Designing an antibody Fv against archaeal SecB

This site on the archaeal preprotein translocase subunit SecB poses a mixed chemical problem. A strand edge offers backbone hydrogen bonds, aromatic side chains form a greasy patch, and a helical face carries amides and charges. A binder has to cover the nonpolar surface without burying polar groups that lack partners.

Target sequence: MDDVKIMGRFTDHTVRRVECKRTVDEISDFRLSYNFNITKKEIENKVFNIEYTFTIEYKEDVGLVVVEGALSYKDTPKALKDLSKNWDENTVFQQRLFNLIFRNAVTMVMDLSRHLDLPAPIFFPEIRPDQLK

Starting Fv: VH: EVQLVESGGGLVQPGGSLRLSCAASGFSLDNLRLSWVRQAPGKGLEWVATISADGSKTYYLDSVKGRFTISRDSSKNTLYLQMNSLRAEDTAVYYCAPQLFFLIMYWGQGTLVTVSS VL: DIQMTQSPSSLSASVGDRVTITCKASQNIIEALAWYQQKPGKAPKTLIYLASESHTGVPSRFSGSGSGTDFTLTISSLQPEDFATYFCLQFKSKSSTFGQGTKVEIK

Predicted starting complex, target first:
């Protein structure tokens, strides 16, 4: 009966900084390294404020794509206190947060890497374009 | 270019040990949550073990706790599963499953472990 | 542990059919459910996560729905490449568990 519901909503998503660089003239070998970090989470004025960094490195020292952003989550004071106090237990909230950030970041990261002729940084074992018809 | 290759499987007697490896190329396992998932012949999938992205926490299927140990070696870009005190019920194909947050990026092709007298 | 029960265990269908597969959790998992496709001799592929979110590159004929304890994977118009086994996975708890699978066969 006492189901945990996520009744609030994310608002005010803003990308604050992007960085994209290529450090070599010719790309031969590289290894992609992904890093997604929540860099700030705090309650202010009944709003849960979240900052994040999504980083893709082309190792070793080939290139870099960084997206830094911020967003807010509005819910009841009780729900926000629970999220702040019990972050690790709120796995569904974390998954929803990741989904929001990831869906917005993927397009940007692909565009930034393309502008510098870096190899596409995100692969999925997925359907080829000719199979999407 | 991107590869995820499990190895170290084989035939082993009950009570024996094996160490599975999962080597990644084309991408780094660093900062990823890493899991082992197994599938007994003709059966469904079963989650076996997970190591957190920073390596600080590990989680195990109850039936393997105390017998299996998940670990990673960043210098070799490799995930390991040390399996001790093996039982017939551990017979399965073992898959490596790296995750960006909760999203499984790739599944390996699997390595077969057979525990039989 | 949270147990996942899939239904049906197998079904036969023709190309173009609408197919639905259900998963029931023994406890409330909110939306922490993923769907996977596995073809014989192959590793699984992610289709849906967070109950209803399509993984990148997944055809639009695949959709997921549900919340709480009851979840559905729908294939709106079955294609020849969709004959496979489908699994749900809960990831609410740290000891994730799969459903037993649903085999979709050609009629």
């Amino acid at each position: 009966m006492d189901d945990v519901k996520i009744m609030g909503r994310f608002t005010d998503h803003t990308v604050r900084r992007v960085e994209c660089k290529r450090t070599v003239d010719e790309i031969s070998d590289f290894r992609l390294s992904y890093n997604f970090n929540i860099t700030k989470k705090e309650i202010e004025n009944k709003v849960f404020n979240i900052e994040y960094t999504f980083t893709i490195e082309y190792k070793e020292d080939v290139g870099l794509v960084v997206v830094e952003g911020a967003l807010s989550y509005k819910d009841t004071p009780k729900a926000l206190k629970d999220l702040s106090k019990n972050w690790d237990e709120n796995t569904v909230f974390q998954q929803r947060l990741f989904n929001l950030i990831f869906r917005n970041a993927v397009t940007m990261v692909m565009d930034l890497s393309r502008h510098l002729d870096l190899p596409a940084p995100i692969f999925f074992p997925e359907i080829r374009p000719d199979q999407l018809k | 270019e991107v590869q995820l290759v499990e190895s170290g499987g084989g035939l082993v007697q009950p009570g024996g040990s094996l160490r599975l490896s999962c080597a990644a190329s084309g991408f780094s396992l660093d900062n990823l949550r890493l899991s082992w998932v197994r599938q007994a012949p003709g059966k469904g999938l079963e989650w076996v073990a997970t190591i957190s992205a920073d390596g600080s926490k590990t989680y195990y299927l109850d039936s393997v706790k105390g017998r299996f140990t998940i670990s990673r070696d960043s210098s070799k870009n490799t995930l390991y599963l040390q399996m001790n005190s093996l039982r017939a019920e551990d017979t399965a194909v073992y898959y490596c499953a790296p995750q960006l947050f909760f999203l499984i990026m790739y599944w390996g092709q699997g390595t077969l472990v057979t525990v039989s007298s | 542990d949270i147990q996942m029960t899939q239904s049906p265990s197998s079904l036969s269908a023709s190309v173009g059919d609408r197919v639905t597969i259900t998963c029931k959790a023994s406890q409330n998992i909110i939306e922490a459910l993923a769907w996977y496709q596995q073809k014989p001799g192959k590793a699984p592929k992610t289709l849906i996560y967070l109950a209803s979110e399509s993984h990148t590159g997944v055809p639009s004929r695949f959709s997921g729905s549900g919340s709480g304890t009851d979840f559905t994977l729908t294939i709106s118009s079955l294609q020849p490449e969709d004959f496979a086994t489908y699994f749900c996975l809960q990831f609410k708890s740290k000891s994730s568990t799969f459903g037993q699978g649903t085999k979709v066969e050609i009629k």

All structures and binding outcomes here are computed, and none has been measured. Binder residues are marked HC (heavy chain) or LC (light chain), unmarked residues belong to the target, and numbering is sequential along each chain.

At the start, CDR-H1 pairs with the backbone of target L32, CDR-H3 lies against Y34, F36, F54 and F98, and the light chain follows the helix from T91 to R103. Each step makes one or two swaps in the working design, the best one so far.

1. Once HC N31K and LC A32E are introduced, the predicted interaction with the target weakens. HC N31 in CDR-H1 rests against target N35, whereas lysine only grazes Y34 and N35. In CDR-L1, the glutamate trades alanine's faint contact with V92 for a faint one with Q95. Neither new charge finds a partner, the pose shifts, and HC K57 loses its salt bridge to D88. Both swaps are dropped.

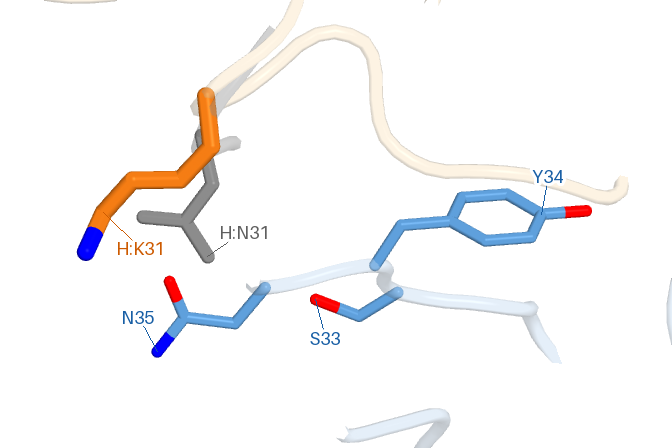
HC N31K beside target S33, Y34 and N35, with the old side chain gray, the new one orange and target residues blue. Throughout, dashed lines are the polar contacts of just the one model drawn; the discussion ignores those that don't recur across predictions.

2. With LC L50Y, the Fv is predicted to become a far weaker binder. The CDR-L2 leucine lies against target Q95 and R96, and the variant cannot be placed reliably. Tyrosine may be too bulky among these neighbours, though there are no new contacts to confirm it. Leucine stays.

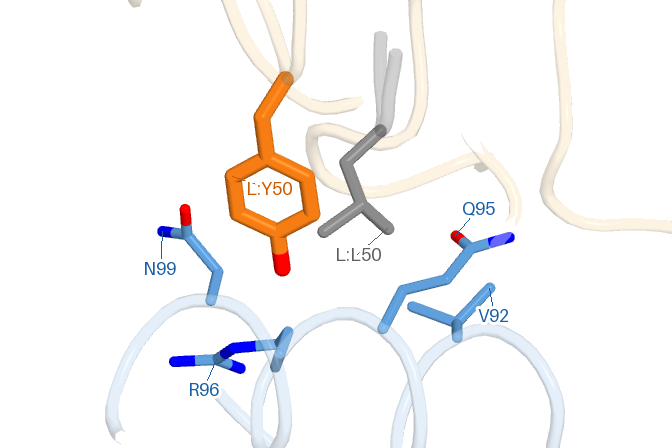
LC L50Y with target V92, Q95, R96 and N99.

3. The HC S28Y and HC N31I variant is expected to lose much of its affinity. HC S28 makes a backbone hydrogen bond with target L32 and touches S33, while HC N31 meets N35. No dependable pose emerges after the swaps. Larger or greasier side chains may disturb CDR-H1 along the strand, but neither can be blamed alone, and both are discarded.

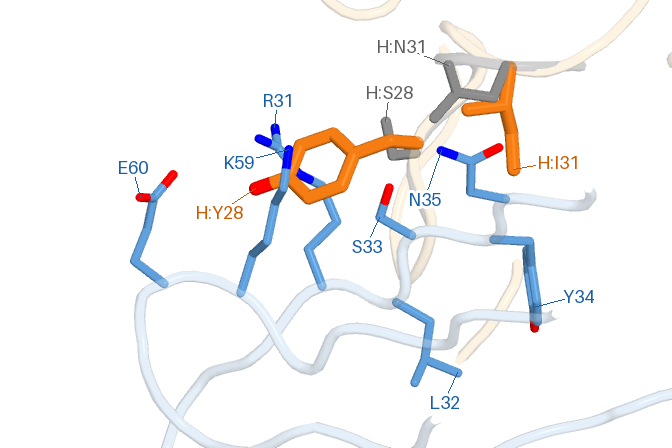
HC S28Y and HC N31I laid onto the earlier pose, near target R31 to N35, K59 and E60.

4. Once HC S28R and HC Y106W are introduced, the modelled interaction weakens sharply. The swaps replace the small serine at the strand edge and the CDR-H3 tyrosine against target P125. Both add bulk, so crowding is plausible, but the pose is too uncertain to show a cause. The working design is unchanged.

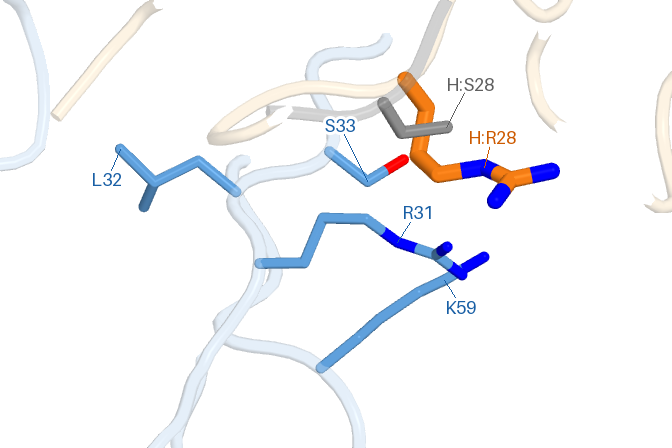
HC S28R laid onto the earlier pose, near target R31, L32, S33 and K59.

5. With HC F102S, the Fv is predicted to bind neither more tightly nor more weakly. The CDR-H3 phenylalanine covers target T91, Q94 and Q95. In a shifted pose, serine hydrogen-bonds to Q95 through both backbone and side chain, and LC L50 reaches V92. These gains may offset the lost ring. The swap is not kept.

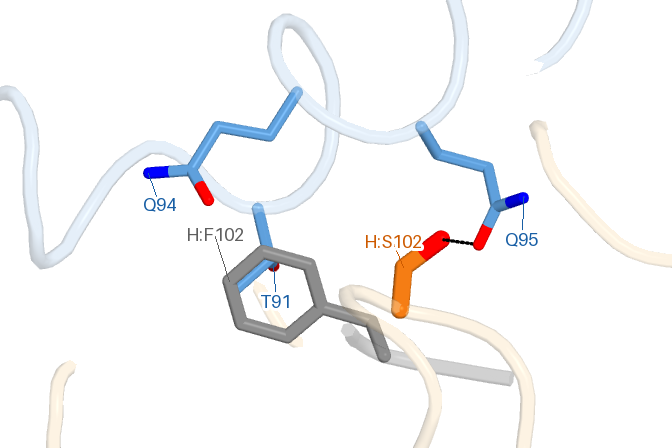
HC F102S with target T91, Q94 and Q95.

6. The LC E31D and LC L50T variant is expected to lose affinity. The shortened CDR-L1 acid moves its salt bridge from target R96 to R103, and threonine meets R103 where leucine covered Q95 and R96. As the pose shifts, HC L32 gains Y34 and HC F101 loses Q94. The shorter pair seems to fit the helix less well and is dropped.

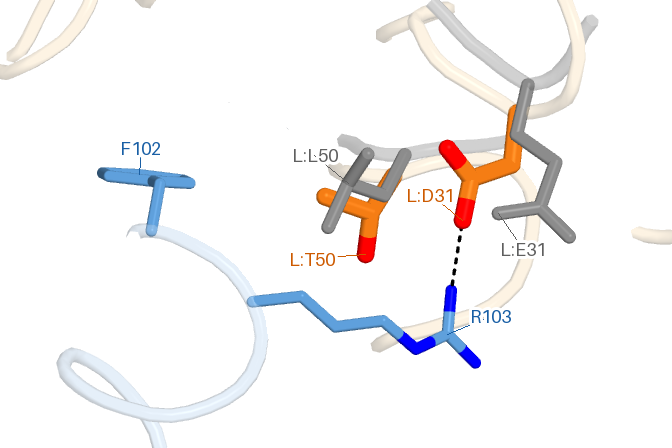
LC L50T and LC E31D near target F102 and R103, with the old binder laid onto the new pose.

7. Once HC Y106L and LC S93G are introduced, the predicted interaction strengthens. Leucine gives up tyrosine's contact with target P125, and neither serine nor glycine in CDR-L3 holds a steady contact. The gains lie elsewhere: HC V2 meets I122, LC L50 meets V92, and the HC L103 backbone hydrogen-bonds to Q95. Smaller side chains may let their neighbours settle, though the two effects cannot be separated. Both swaps enter the working design.

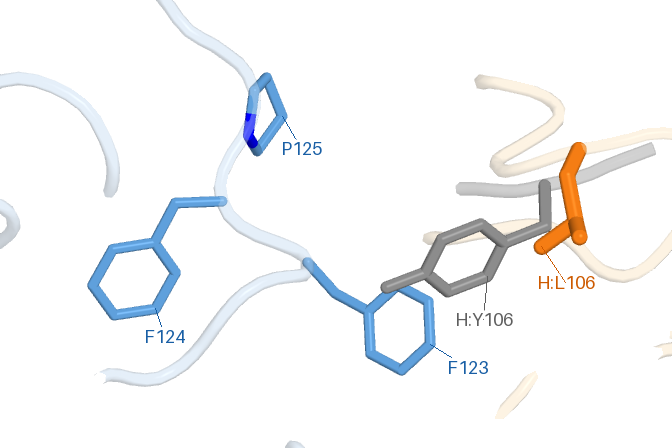
HC Y106L with target F123, F124 and P125.

8. With HC N31L and LC L50F, the Fv becomes a much weaker binder in the prediction. The asparagine lay against target N35 and the light-chain leucine against V92, Q95 and R96, while the variant has no trustworthy pose. The result echoes steps 2 and 3, and either swap could be responsible. Neither is kept.

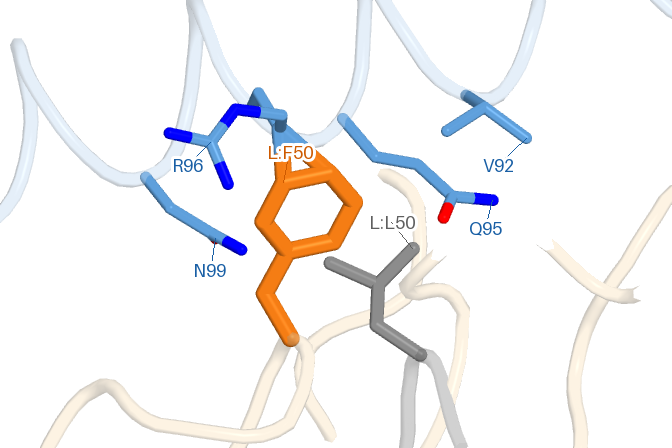
LC L50F with target V92, Q95, R96 and N99.

9. The HC D30H and HC N31D variant is expected to suffer a large loss of affinity. In the working design, HC D30 forms a salt bridge with target K59 and HC N31 touches N35. Moving the negative charge one place along CDR-H1 may spoil both contacts, but no reliable pose shows this. The pair is discarded.

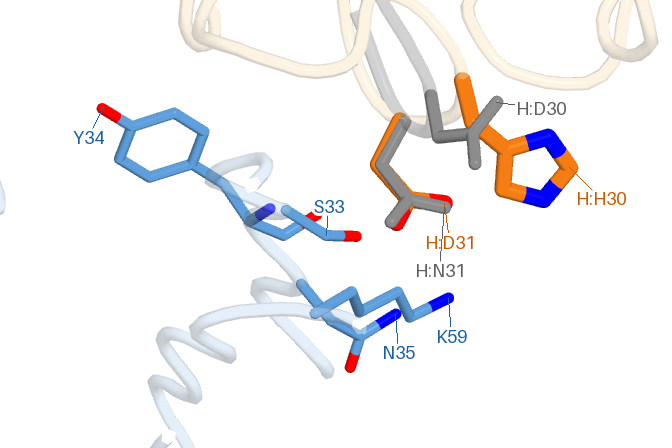
HC N31D and HC D30H with target S33, Y34, N35 and K59.

10. Once LC T56L and LC K94H are introduced, the computed interaction strengthens. In CDR-L2, threonine touched target E126 and hydrogen-bonded to its backbone, whereas leucine lies against F124, a good nonpolar match. In CDR-L3, lysine had no lasting contact, whereas histidine bonds to the D88 backbone and rests on T91. The pose shifts, bringing HC F27 to L32, HC L103 to F124 and LC L50 to N99. The HC D30 salt bridge, the HC V2 contact with I122 and the HC L103 bond to Q95 are lost. Either swap may contribute, and both are carried forward.

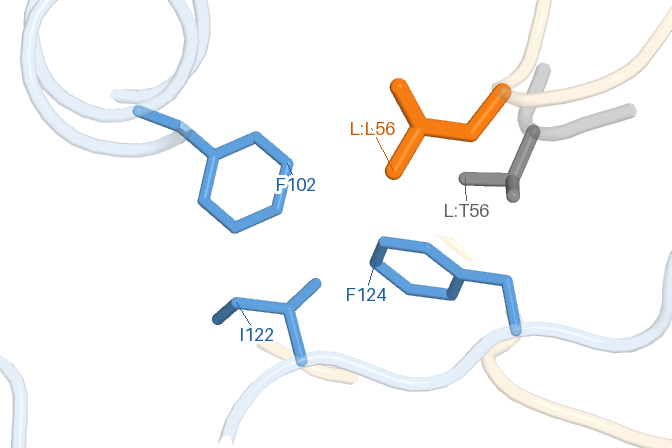
LC T56L near target F102, I122 and F124, with the old binder laid onto the new pose.

11. The HC L100P variant is predicted to lose affinity. This CDR-H3 leucine reaches target F98 and F102, while proline only brushes Q95. HC F102 picks up F98 in the altered pose, but HC F27 loses L32, HC F101 loses Q94 and the HC K57 salt bridge breaks. Proline is probably too short and constrained to fill the aromatic patch, and leucine stays.

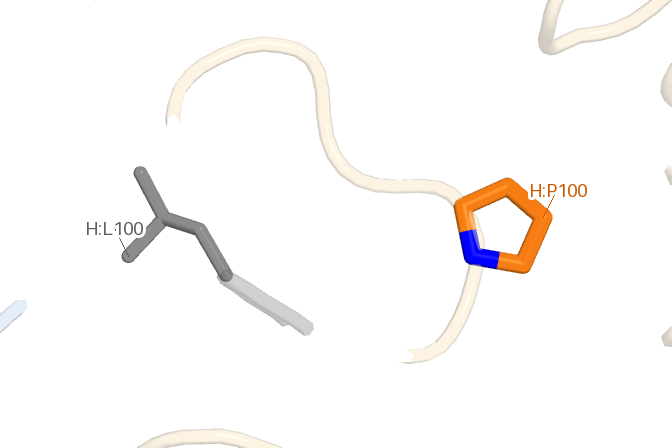
HC L100P with the old binder laid onto the new pose and no target residue near enough to draw.

12. With LC I30Y, the Fv is predicted to become a tighter binder. Isoleucine at this CDR-L1 position makes no stable contact, whereas the longer tyrosine reaches target V92 and probably shields more nonpolar surface. Elsewhere, HC L103 moves from F124 to F98, HC K57 settles against D88, LC E53 meets N99, and LC F91 loses its packing against Q95. The swap joins the working design.

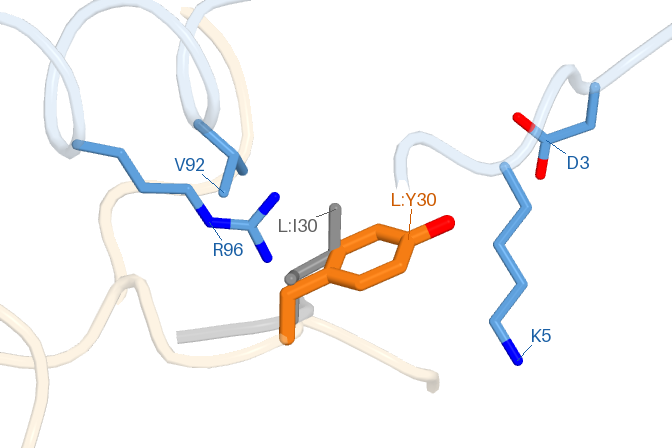
LC I30Y with target D3, K5, V92 and R96.

13. The LC E53F variant is expected to keep roughly the affinity of the working design. Both side chains lie against target N99 and R103 from CDR-L2, but only glutamate forms a salt bridge with R103. That bridge may be worth little, or a ring against arginine may compensate. Glutamate is retained.

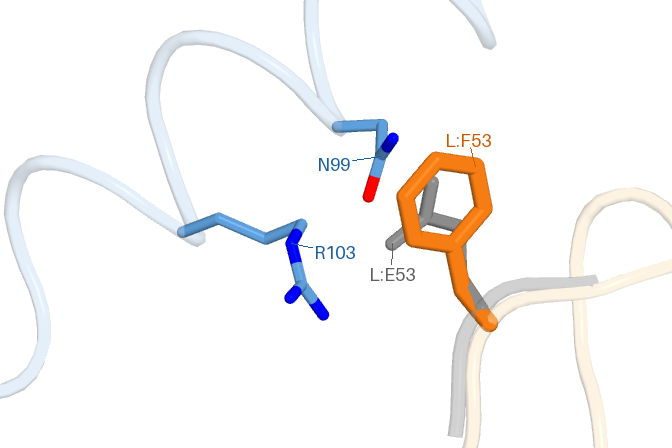
LC E53F with target N99 and R103.

14. Once HC L100E and LC F91V are introduced, the modelled interaction weakens greatly. Leucine contacts target F54, F98 and F102, while glutamate keeps only F98. The CDR-L3 valine preserves the backbone bond to Q95. HC N31 also loses its bond to the Y34 backbone, and HC K57 and HC L103 lose packing against D88 and F98, respectively. A charge among aromatic rings is the likely cost, although this step does not isolate it. Both swaps are dropped.

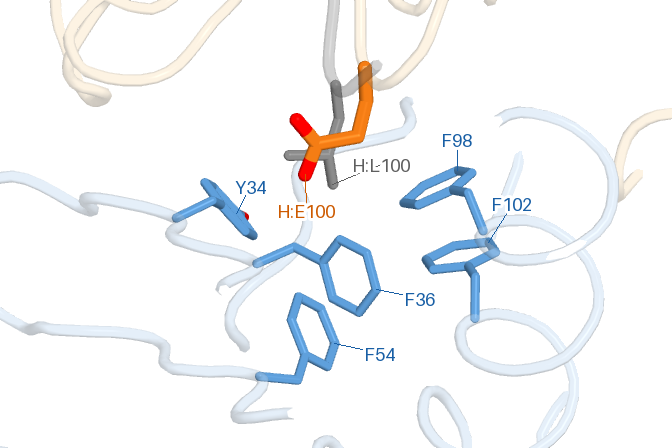
HC L100E with target Y34, F36, F54, F98 and F102.

15. With LC Y49D and LC L50F, the Fv is predicted to become a weaker binder. The framework tyrosine rests on target N99, and aspartate loses that contact. Phenylalanine keeps leucine's contacts with Q95 and N99, so a ring can fit here, perhaps because its neighbour is now smaller. HC L100 and HC L103 gain F124 and LC F91 regains Q95, but HC K57, HC L103 and LC E53 lose the packing acquired in step 12. Neither swap is kept.

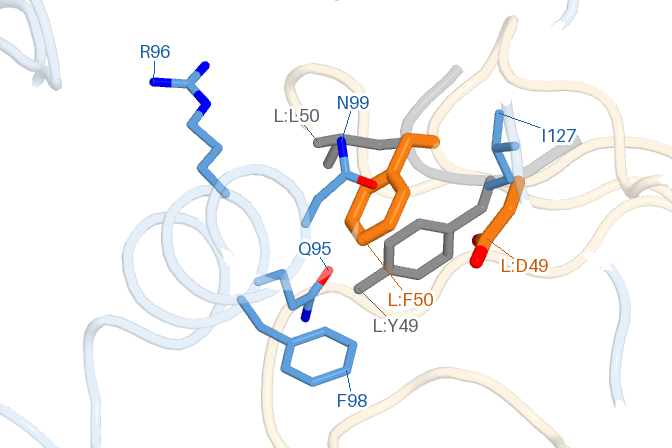
LC L50F and LC Y49D with target Q95, R96, F98, N99 and I127.

The best design overall comes from step 12. It carries HC Y106L, LC I30Y, LC T56L, LC S93G and LC K94H, and is predicted to bind far better than the starting Fv, with a confidently modelled interface.

Final Fv: VH: EVQLVESGGGLVQPGGSLRLSCAASGFSLDNLRLSWVRQAPGKGLEWVATISADGSKTYYLDSVKGRFTISRDSSKNTLYLQMNSLRAEDTAVYYCAPQLFFLIMLWGQGTLVTVSS VL: DIQMTQSPSSLSASVGDRVTITCKASQNIYEALAWYQQKPGKAPKTLIYLASESHLGVPSRFSGSGSGTDFTLTISSLQPEDFATYFCLQFKGHSSTFGQGTKVEIK

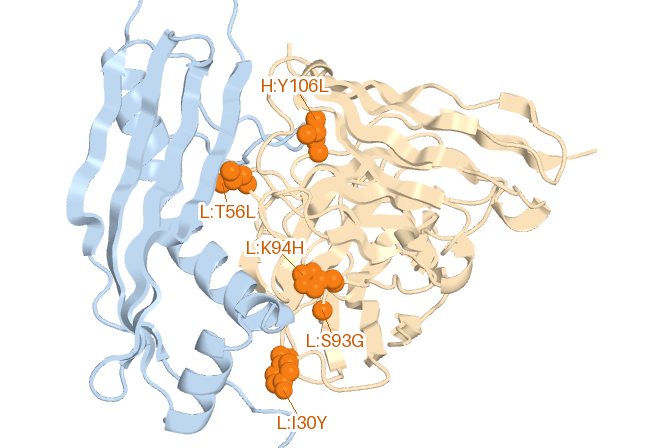
The final complex, with the target pale blue, the binder pale orange and side chains that differ from the start as orange spheres.

For this target, the predictions favor a nonpolar CDR-H3 over the aromatic patch, with HC L100 against F54, F98 and F102, supported by HC F101, HC L103 and HC M105. Leucines also suit the nearby target loop, where HC L106 ends up against F123 and P125, and LC L56 against F124. At the strand edge, they favor backbone pairing through HC G26 and HC S28, with a small side chain at HC 28 and asparagine at HC 31.

Along the helix, the favored design mixes packing from LC Y30, LC Y49 and LC L50 with hydrogen bonds from LC H94 and salt bridges from HC K57 to D88 and LC E31 to R96. HC 102 and LC 53 each accept either the polar or the aromatic residue tried. The predictions disfavor proline at HC 100 and tyrosine at LC 50. On the evidence of paired swaps only, they also argue against an acid at HC 100 or LC 49, shortening LC 31 and LC 50 together, and adding bulk or rearranging charge in CDR-H1.